The binder covers a patch of PemK, a growth inhibitor from Sphingomonas, where short strands and loops set acidic and basic side chains among prolines and other nonpolar residues.

Target sequence: MTDFRPGALARVPFPYVDKNRLSHRPAVVVAVVPDGPEGPLLWVLMVTSAENPRWPGDIDVIDNHAAVGLPAPSLIRTAKIATVAARDAEWRGDIGPDLWAAVCERLGRHAQAWQSA

The starting binder is an antibody Fv: VH: EVQLQESGPSLVKPSQTLSLTCSVTGDSDPDSYWSWIRKFPGNKLEYMGYISHEDNKFYHPSLKSRISITRDTSKNQYYLQLNSVTTEDTATYYCARGGLRYWGQGTSVTVSS VL: DIVLTQSPATLSVTPGDSVSLSCRASQSVSKWLHWYQQKSHESPRLLIKYASYLESGIPSRFSGSGSGTDFTLSINSVETEDFGMYFCQQGDIIPFTFGGGTKLEIK

All structures and outcomes here come from computation, and none from experiment. Binder residues carry the prefix VH or VL, while unprefixed residues belong to the target. Numbering runs sequentially along each chain, without an antibody scheme. Each candidate is built on the best design so far, called the incumbent, and compared with it.

## Candidate 1

VH D31Y + VH E54F: keep or toss? Toss; predicted binding worsens.

In CDR-H1, VH Asp31 forms a salt bridge with Arg25 and hydrogen bonds with Thr48 and Asn52. In CDR-H2, VH Glu54 pairs with Lys80. Aromatic rings cannot replace those charge pairs, which may explain the loss, but the candidate has no reliable modelled pose and neither change is tested alone.

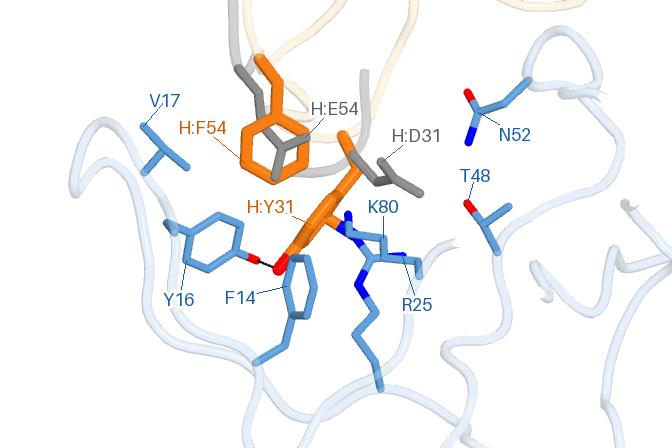
VH D31Y + VH E54F near Arg25, Thr48, Asn52 and Lys80, with old side chains gray, new ones orange and target residues blue. The close-ups each come from a single predicted structure, whose polar contacts are dashed; the discussion ignores those that don't recur across predictions.

## Candidate 2

Can VH Y50K + VH G99N out-bind the incumbent? No, it is predicted to fall short.

VH Tyr50 in CDR-H2 rests against Pro53, and VH Gly99 in CDR-H3 shares a backbone hydrogen bond with Glu51. Lysine lacks a flat face for the proline, and asparagine might strain the close backbone approach. Either could contribute, though the new residues cannot be placed with confidence.

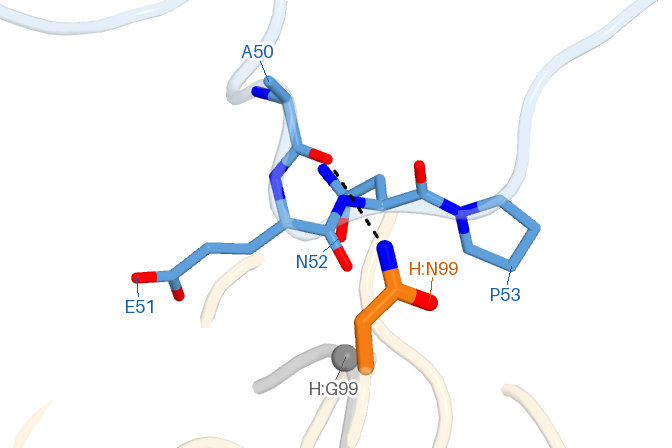
VH G99N beside Ala50, Glu51, Asn52 and Pro53.

## Candidate 3

How does VH Y50I + VL F96L alter recognition of the target? Predicted recognition worsens greatly.

Both VH Tyr50 and VL Phe96, in CDR-L3, lie against Pro53. The replacements are hydrophobic but not aromatic, suggesting that this proline prefers ring faces. No dependable pose emerges to confirm that.

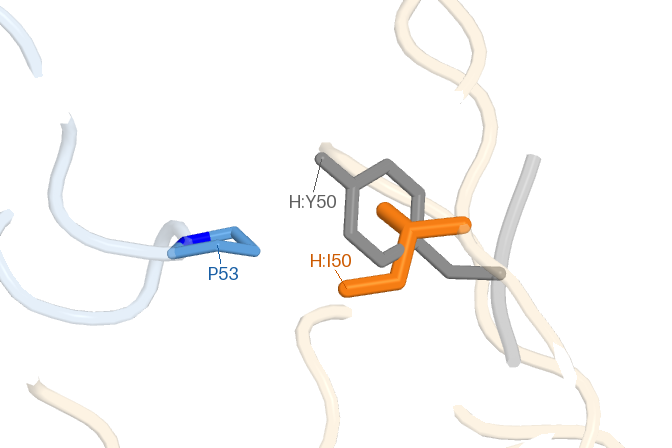
VH Y50I beside Pro53.

## Candidate 4

Is binding lower or higher after VH S32T? Neither; it is computed to be essentially the same.

VH Ser32 in CDR-H1 has no lasting contact with the target, and threonine only grazes Asn52. The extra methyl group seems to add little, and the starting design remains the incumbent.

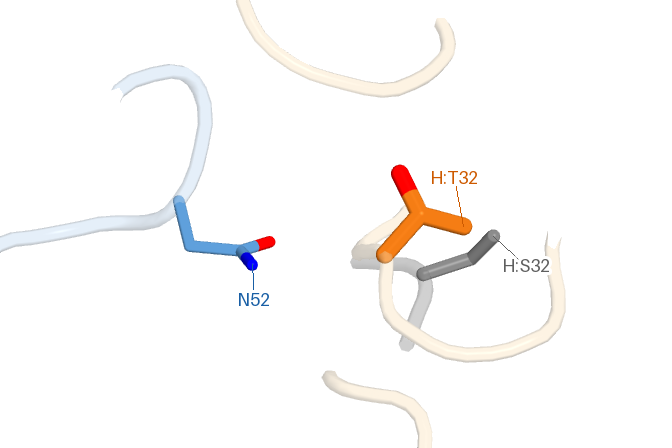
VH S32T beside Asn52.

## Candidate 5

Would swapping the incumbent for VL D92Y improve our hit? Yes, it is a predicted improvement, and the change is carried forward.

VL Asp92 in CDR-L3 forms a salt bridge with Arg54. Tyrosine instead lies against that arginine and makes a backbone hydrogen bond with it. Arginine's long chain and flat tip suit an aromatic partner, which plausibly outweighs an exposed charge pair. Elsewhere, VL Tyr53 gains contact with Pro73, while VH Asp31 loses hydrogen bonds to Thr48 and Asn52.

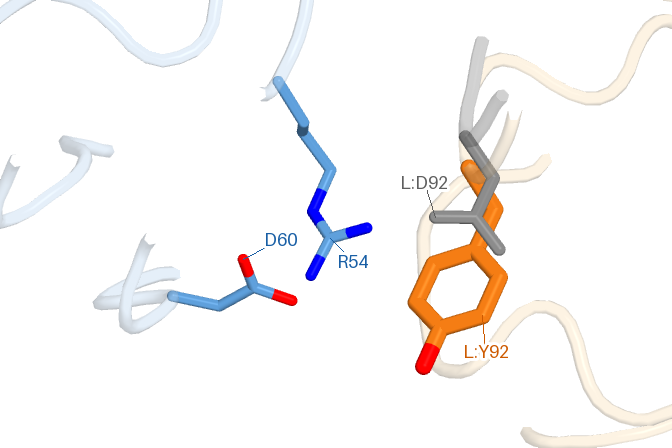
VL D92Y beside Arg54 and Asp60.

## Candidate 6

Is VH P30V + VL Y50F expected to keep, gain or lose binding? It is likely to keep it, and the incumbent stays.

VH Pro30 in CDR-H1 contacts Arg21, whereas valine only brushes Tyr16 and Arg25. In CDR-L2, VL Phe50 gives up the tyrosine's hydrogen bonds to the backbone of Ala50 and Glu51, but still nestles against Ala50, Ile62 and Pro73. The ring may matter more than the hydroxyl, although neighbouring contacts also shift, notably those of VL Trp32.

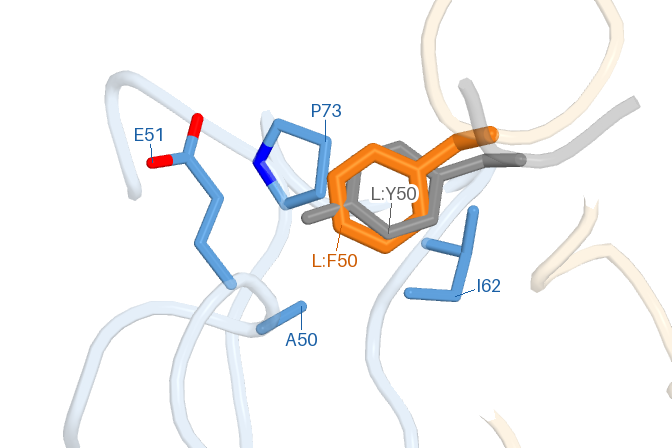
VL Y50F among Ala50, Glu51, Ile62 and Pro73.

## Candidate 7

VL K31R: keep or toss? Either would do; modelled binding is unaffected, so lysine stays.

At this CDR-L1 position, both side chains form a salt bridge with Asp63, which appears to accept either positive partner.

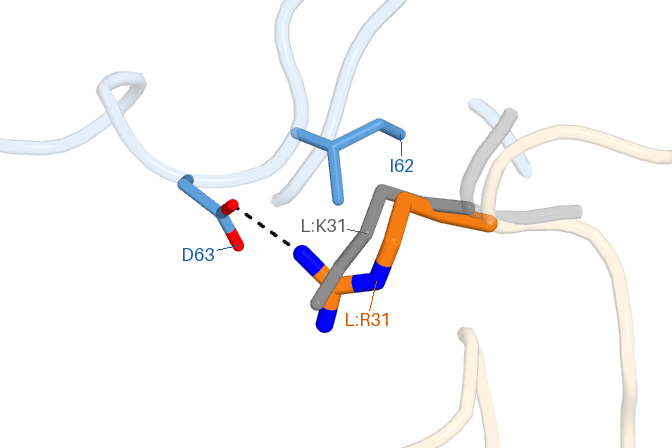
VL K31R beside Ile62 and Asp63.

## Candidate 8

Can VL Y53R out-bind the incumbent? No, the prediction is a tie.

VL Tyr53 in CDR-L2 hydrogen-bonds to the backbone of Ile62 and leans on Pro73. Arginine loses the bond but keeps the proline contact, so that bond looks dispensable.

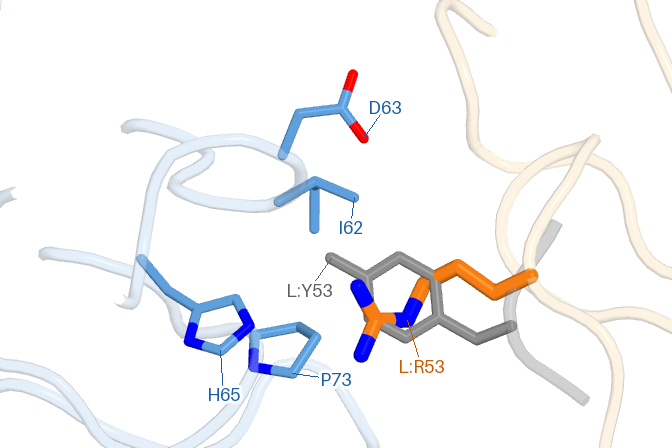
VL Y53R near Ile62, Asp63, His65 and Pro73.

## Candidate 9

How does VL S30R + VL F96Y alter recognition? Predicted recognition is unchanged.

VL Ser30 in CDR-L1 hardly reaches Asp60. Arginine forms a salt bridge there but also approaches the positive Arg54. Meanwhile, VL Tyr96 only skims Pro53 and Arg54, where phenylalanine sits firmly against the proline. Gains and losses may cancel.

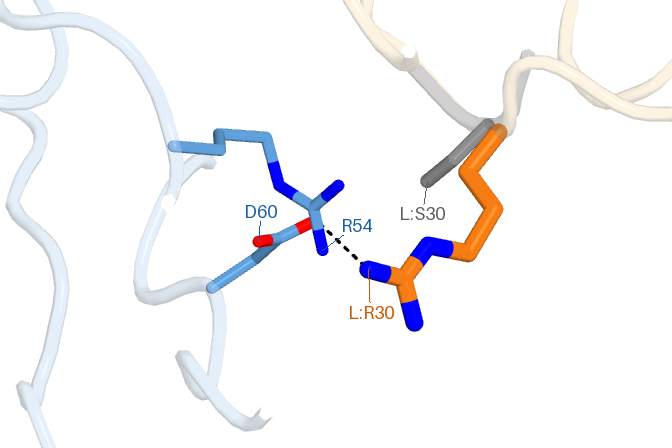
VL S30R beside Arg54 and Asp60.

## Candidate 10

Is binding lower or higher after VH Y33I + VL K31N? It is predicted to be much lower.

VH Tyr33 in CDR-H1 covers Asn52 and Pro53, and VL Lys31 pairs with Asp63. The candidate removes both a ring and a charge. Each loss could hurt, but the pose is uncertain and their shares cannot be separated.

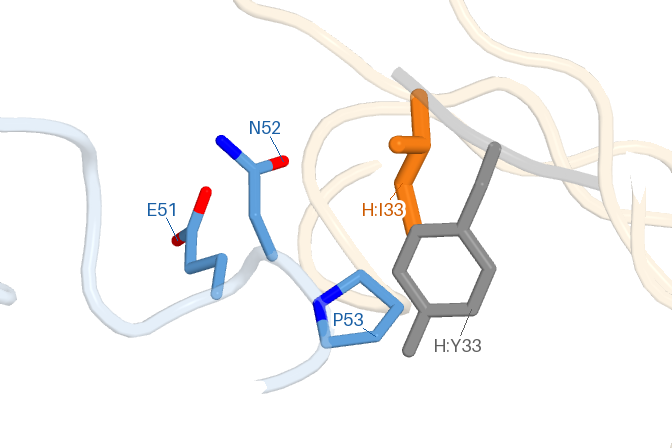
VH Y33I near Glu51, Asn52 and Pro53.

## Candidate 11

Would adopting VL Y50D improve our hit? No, it is a large predicted setback.

VL Tyr50 fits against Ala50, Ile62 and Pro73 and bonds to the target's backbone. Aspartate yields no trustworthy pose. Since phenylalanine is tolerated in candidate 6, the likely problem is replacing a broad ring with a small charged group on a nonpolar patch.

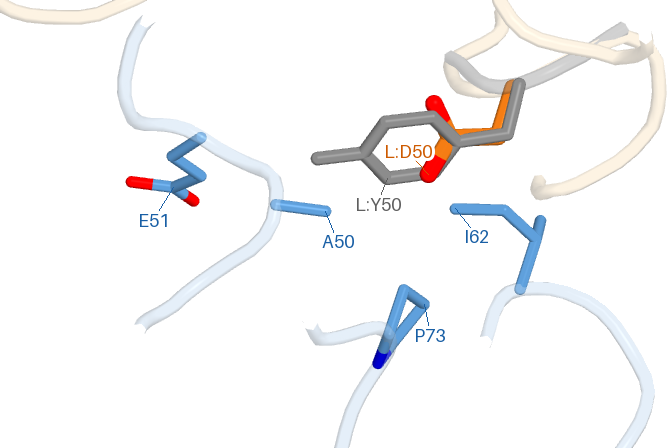
VL Y50D, laid onto the earlier design's pose, among Ala50, Glu51, Ile62 and Pro73.

## Candidate 12

Should we expect VL Y53I + VL Y92W to keep, gain or lose binding? It is predicted to keep it, and neither change is adopted.

VL Ile53 loses the bond to Ile62 and scarcely meets Pro73, again suggesting a tolerant position. VL Trp92 reproduces the tyrosine's packing and backbone hydrogen bond with Arg54. Elsewhere, VH Asp29 and VH Asp31 gain polar contacts while VL Trp32 loses its Ala50 packing and Asp60 hydrogen bond, so compensation is possible.

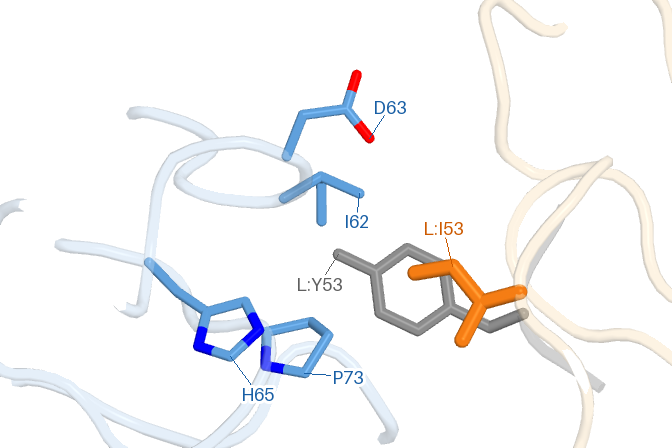
VL Y53I near Ile62, Asp63, His65 and Pro73.

## Candidate 13

VL K31A: keep or toss? Toss; computed binding worsens.

Alanine removes the salt bridge to Asp63 and makes no stable contact in its place. Together with the tie for arginine, this points to positive charge as the useful feature here.

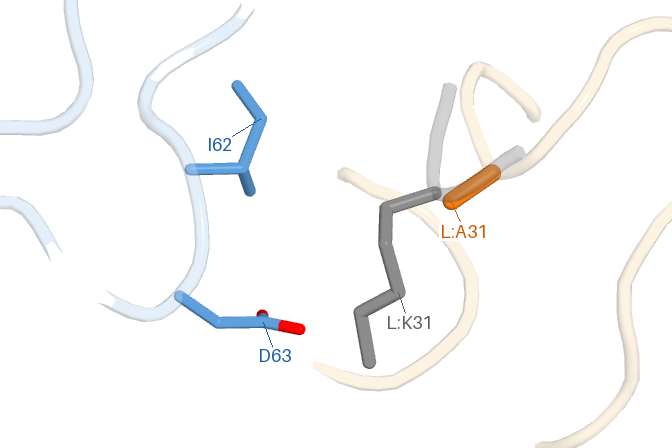
VL K31A beside Ile62 and Asp63.

## Candidate 14

Can VL W32E out-bind the incumbent? No, it is predicted to fall far short.

VL Trp32 in CDR-L1 spans Ala50, Arg54, Asp60, Ile62 and Leu75, and hydrogen-bonds to Asp60. Glutamate keeps its packing only with Arg54, gaining a salt bridge there but placing negative charge near Asp60. VL Tyr92 also loses its bond to Arg54. One charge pair apparently cannot repay the lost surface and added repulsion.

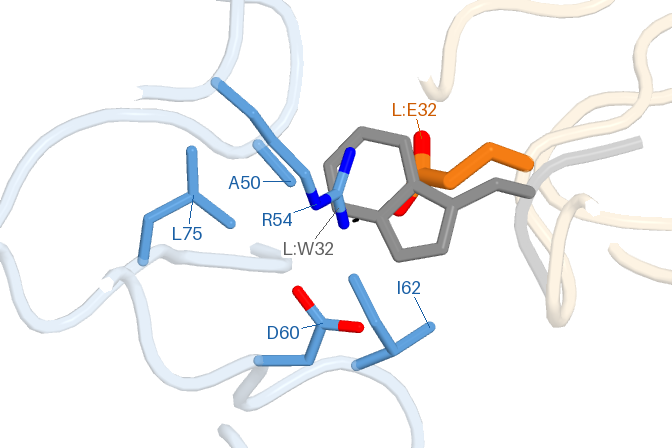
VL W32E among Ala50, Arg54, Asp60, Ile62 and Leu75.

## Candidate 15

How does VH G98R alter recognition? Modelled recognition is unchanged.

Glycine and arginine at this CDR-H3 position both make only glancing contact with Glu51. No salt bridge forms: placing an opposite charge nearby does not ensure pairing.

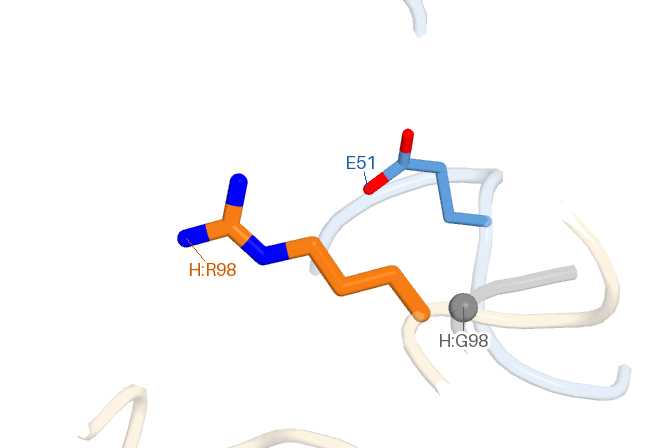
VH G98R beside Glu51.

## Candidate 16

Is binding lower or higher after VH H53M + VH N56E? It is predicted to be higher, and both CDR-H2 changes are carried forward.

Neither VH His53 nor its replacement holds a contact with the target. VH Asn56 only brushes Trp55, whereas glutamate settles against it and joins VH Glu54 in pairing with Lys80. VH Asp31 regains its bonds to Thr48 and Asn52, and VH Tyr33 adds one to Arg77, though VL Tyr53 loses its packing with Pro73. The new contacts offer a plausible explanation, but no candidate isolates either change, so the gain belongs to the pair.

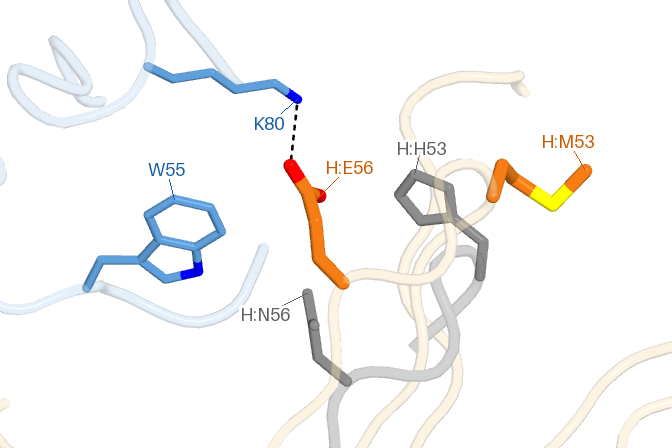
VH H53M + VH N56E with Trp55 and Lys80.

## The resulting design

The best design overall is candidate 16, carrying VH H53M + VH N56E + VL D92Y: VH: EVQLQESGPSLVKPSQTLSLTCSVTGDSDPDSYWSWIRKFPGNKLEYMGYISMEDEKFYHPSLKSRISITRDTSKNQYYLQLNSVTTEDTATYYCARGGLRYWGQGTSVTVSS VL: DIVLTQSPATLSVTPGDSVSLSCRASQSVSKWLHWYQQKSHESPRLLIKYASYLESGIPSRFSGSGSGTDFTLSINSVETEDFGMYFCQQGYIIPFTFGGGTKLEIK

Its predicted binding is far better than that of the starting design, and its interface is modelled with moderate confidence.

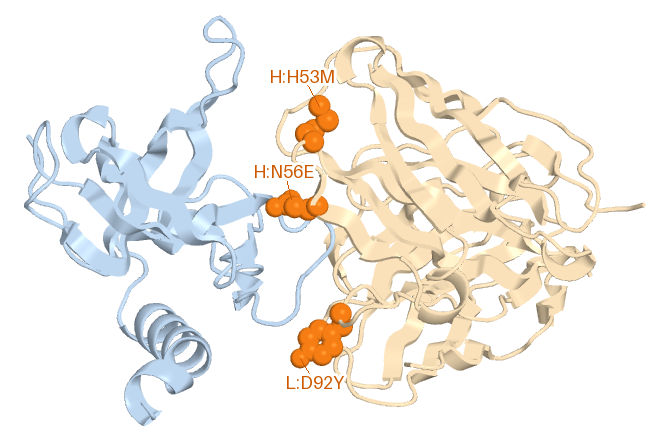
The whole final complex, with the target pale blue, the binder pale orange and side chains that differ from the start as orange spheres.

## What this target wants

The predictions favor aromatic rings on the target's nonpolar surfaces. The clearest cases are VL Trp32 and a tyrosine or phenylalanine at VL 50, which together cover Ala50, Ile62, Pro73 and Leu75. At VL 92, tyrosine suits Arg54 better than aspartate does, and tryptophan appears acceptable. VH Tyr33, VH Tyr50 and VL Phe96 surround Pro53 and seem best left aromatic, although that evidence comes only from paired changes.

Around those rings, the predictions favor complementary charges, most clearly lysine or arginine at VL 31 for Asp63. Paired changes also support acidic side chains at VH 54 and VH 56 for Lys80, and at VH 31 near Arg25. VL 53, VH 32 and VH 98 tolerate the replacements tried, without benefit.

To preserve predicted binding, avoid acidic residues at VL 32 and VL 50, loss of the charge at VL 31, and replacement of the rings around Pro53 with aliphatic or charged side chains.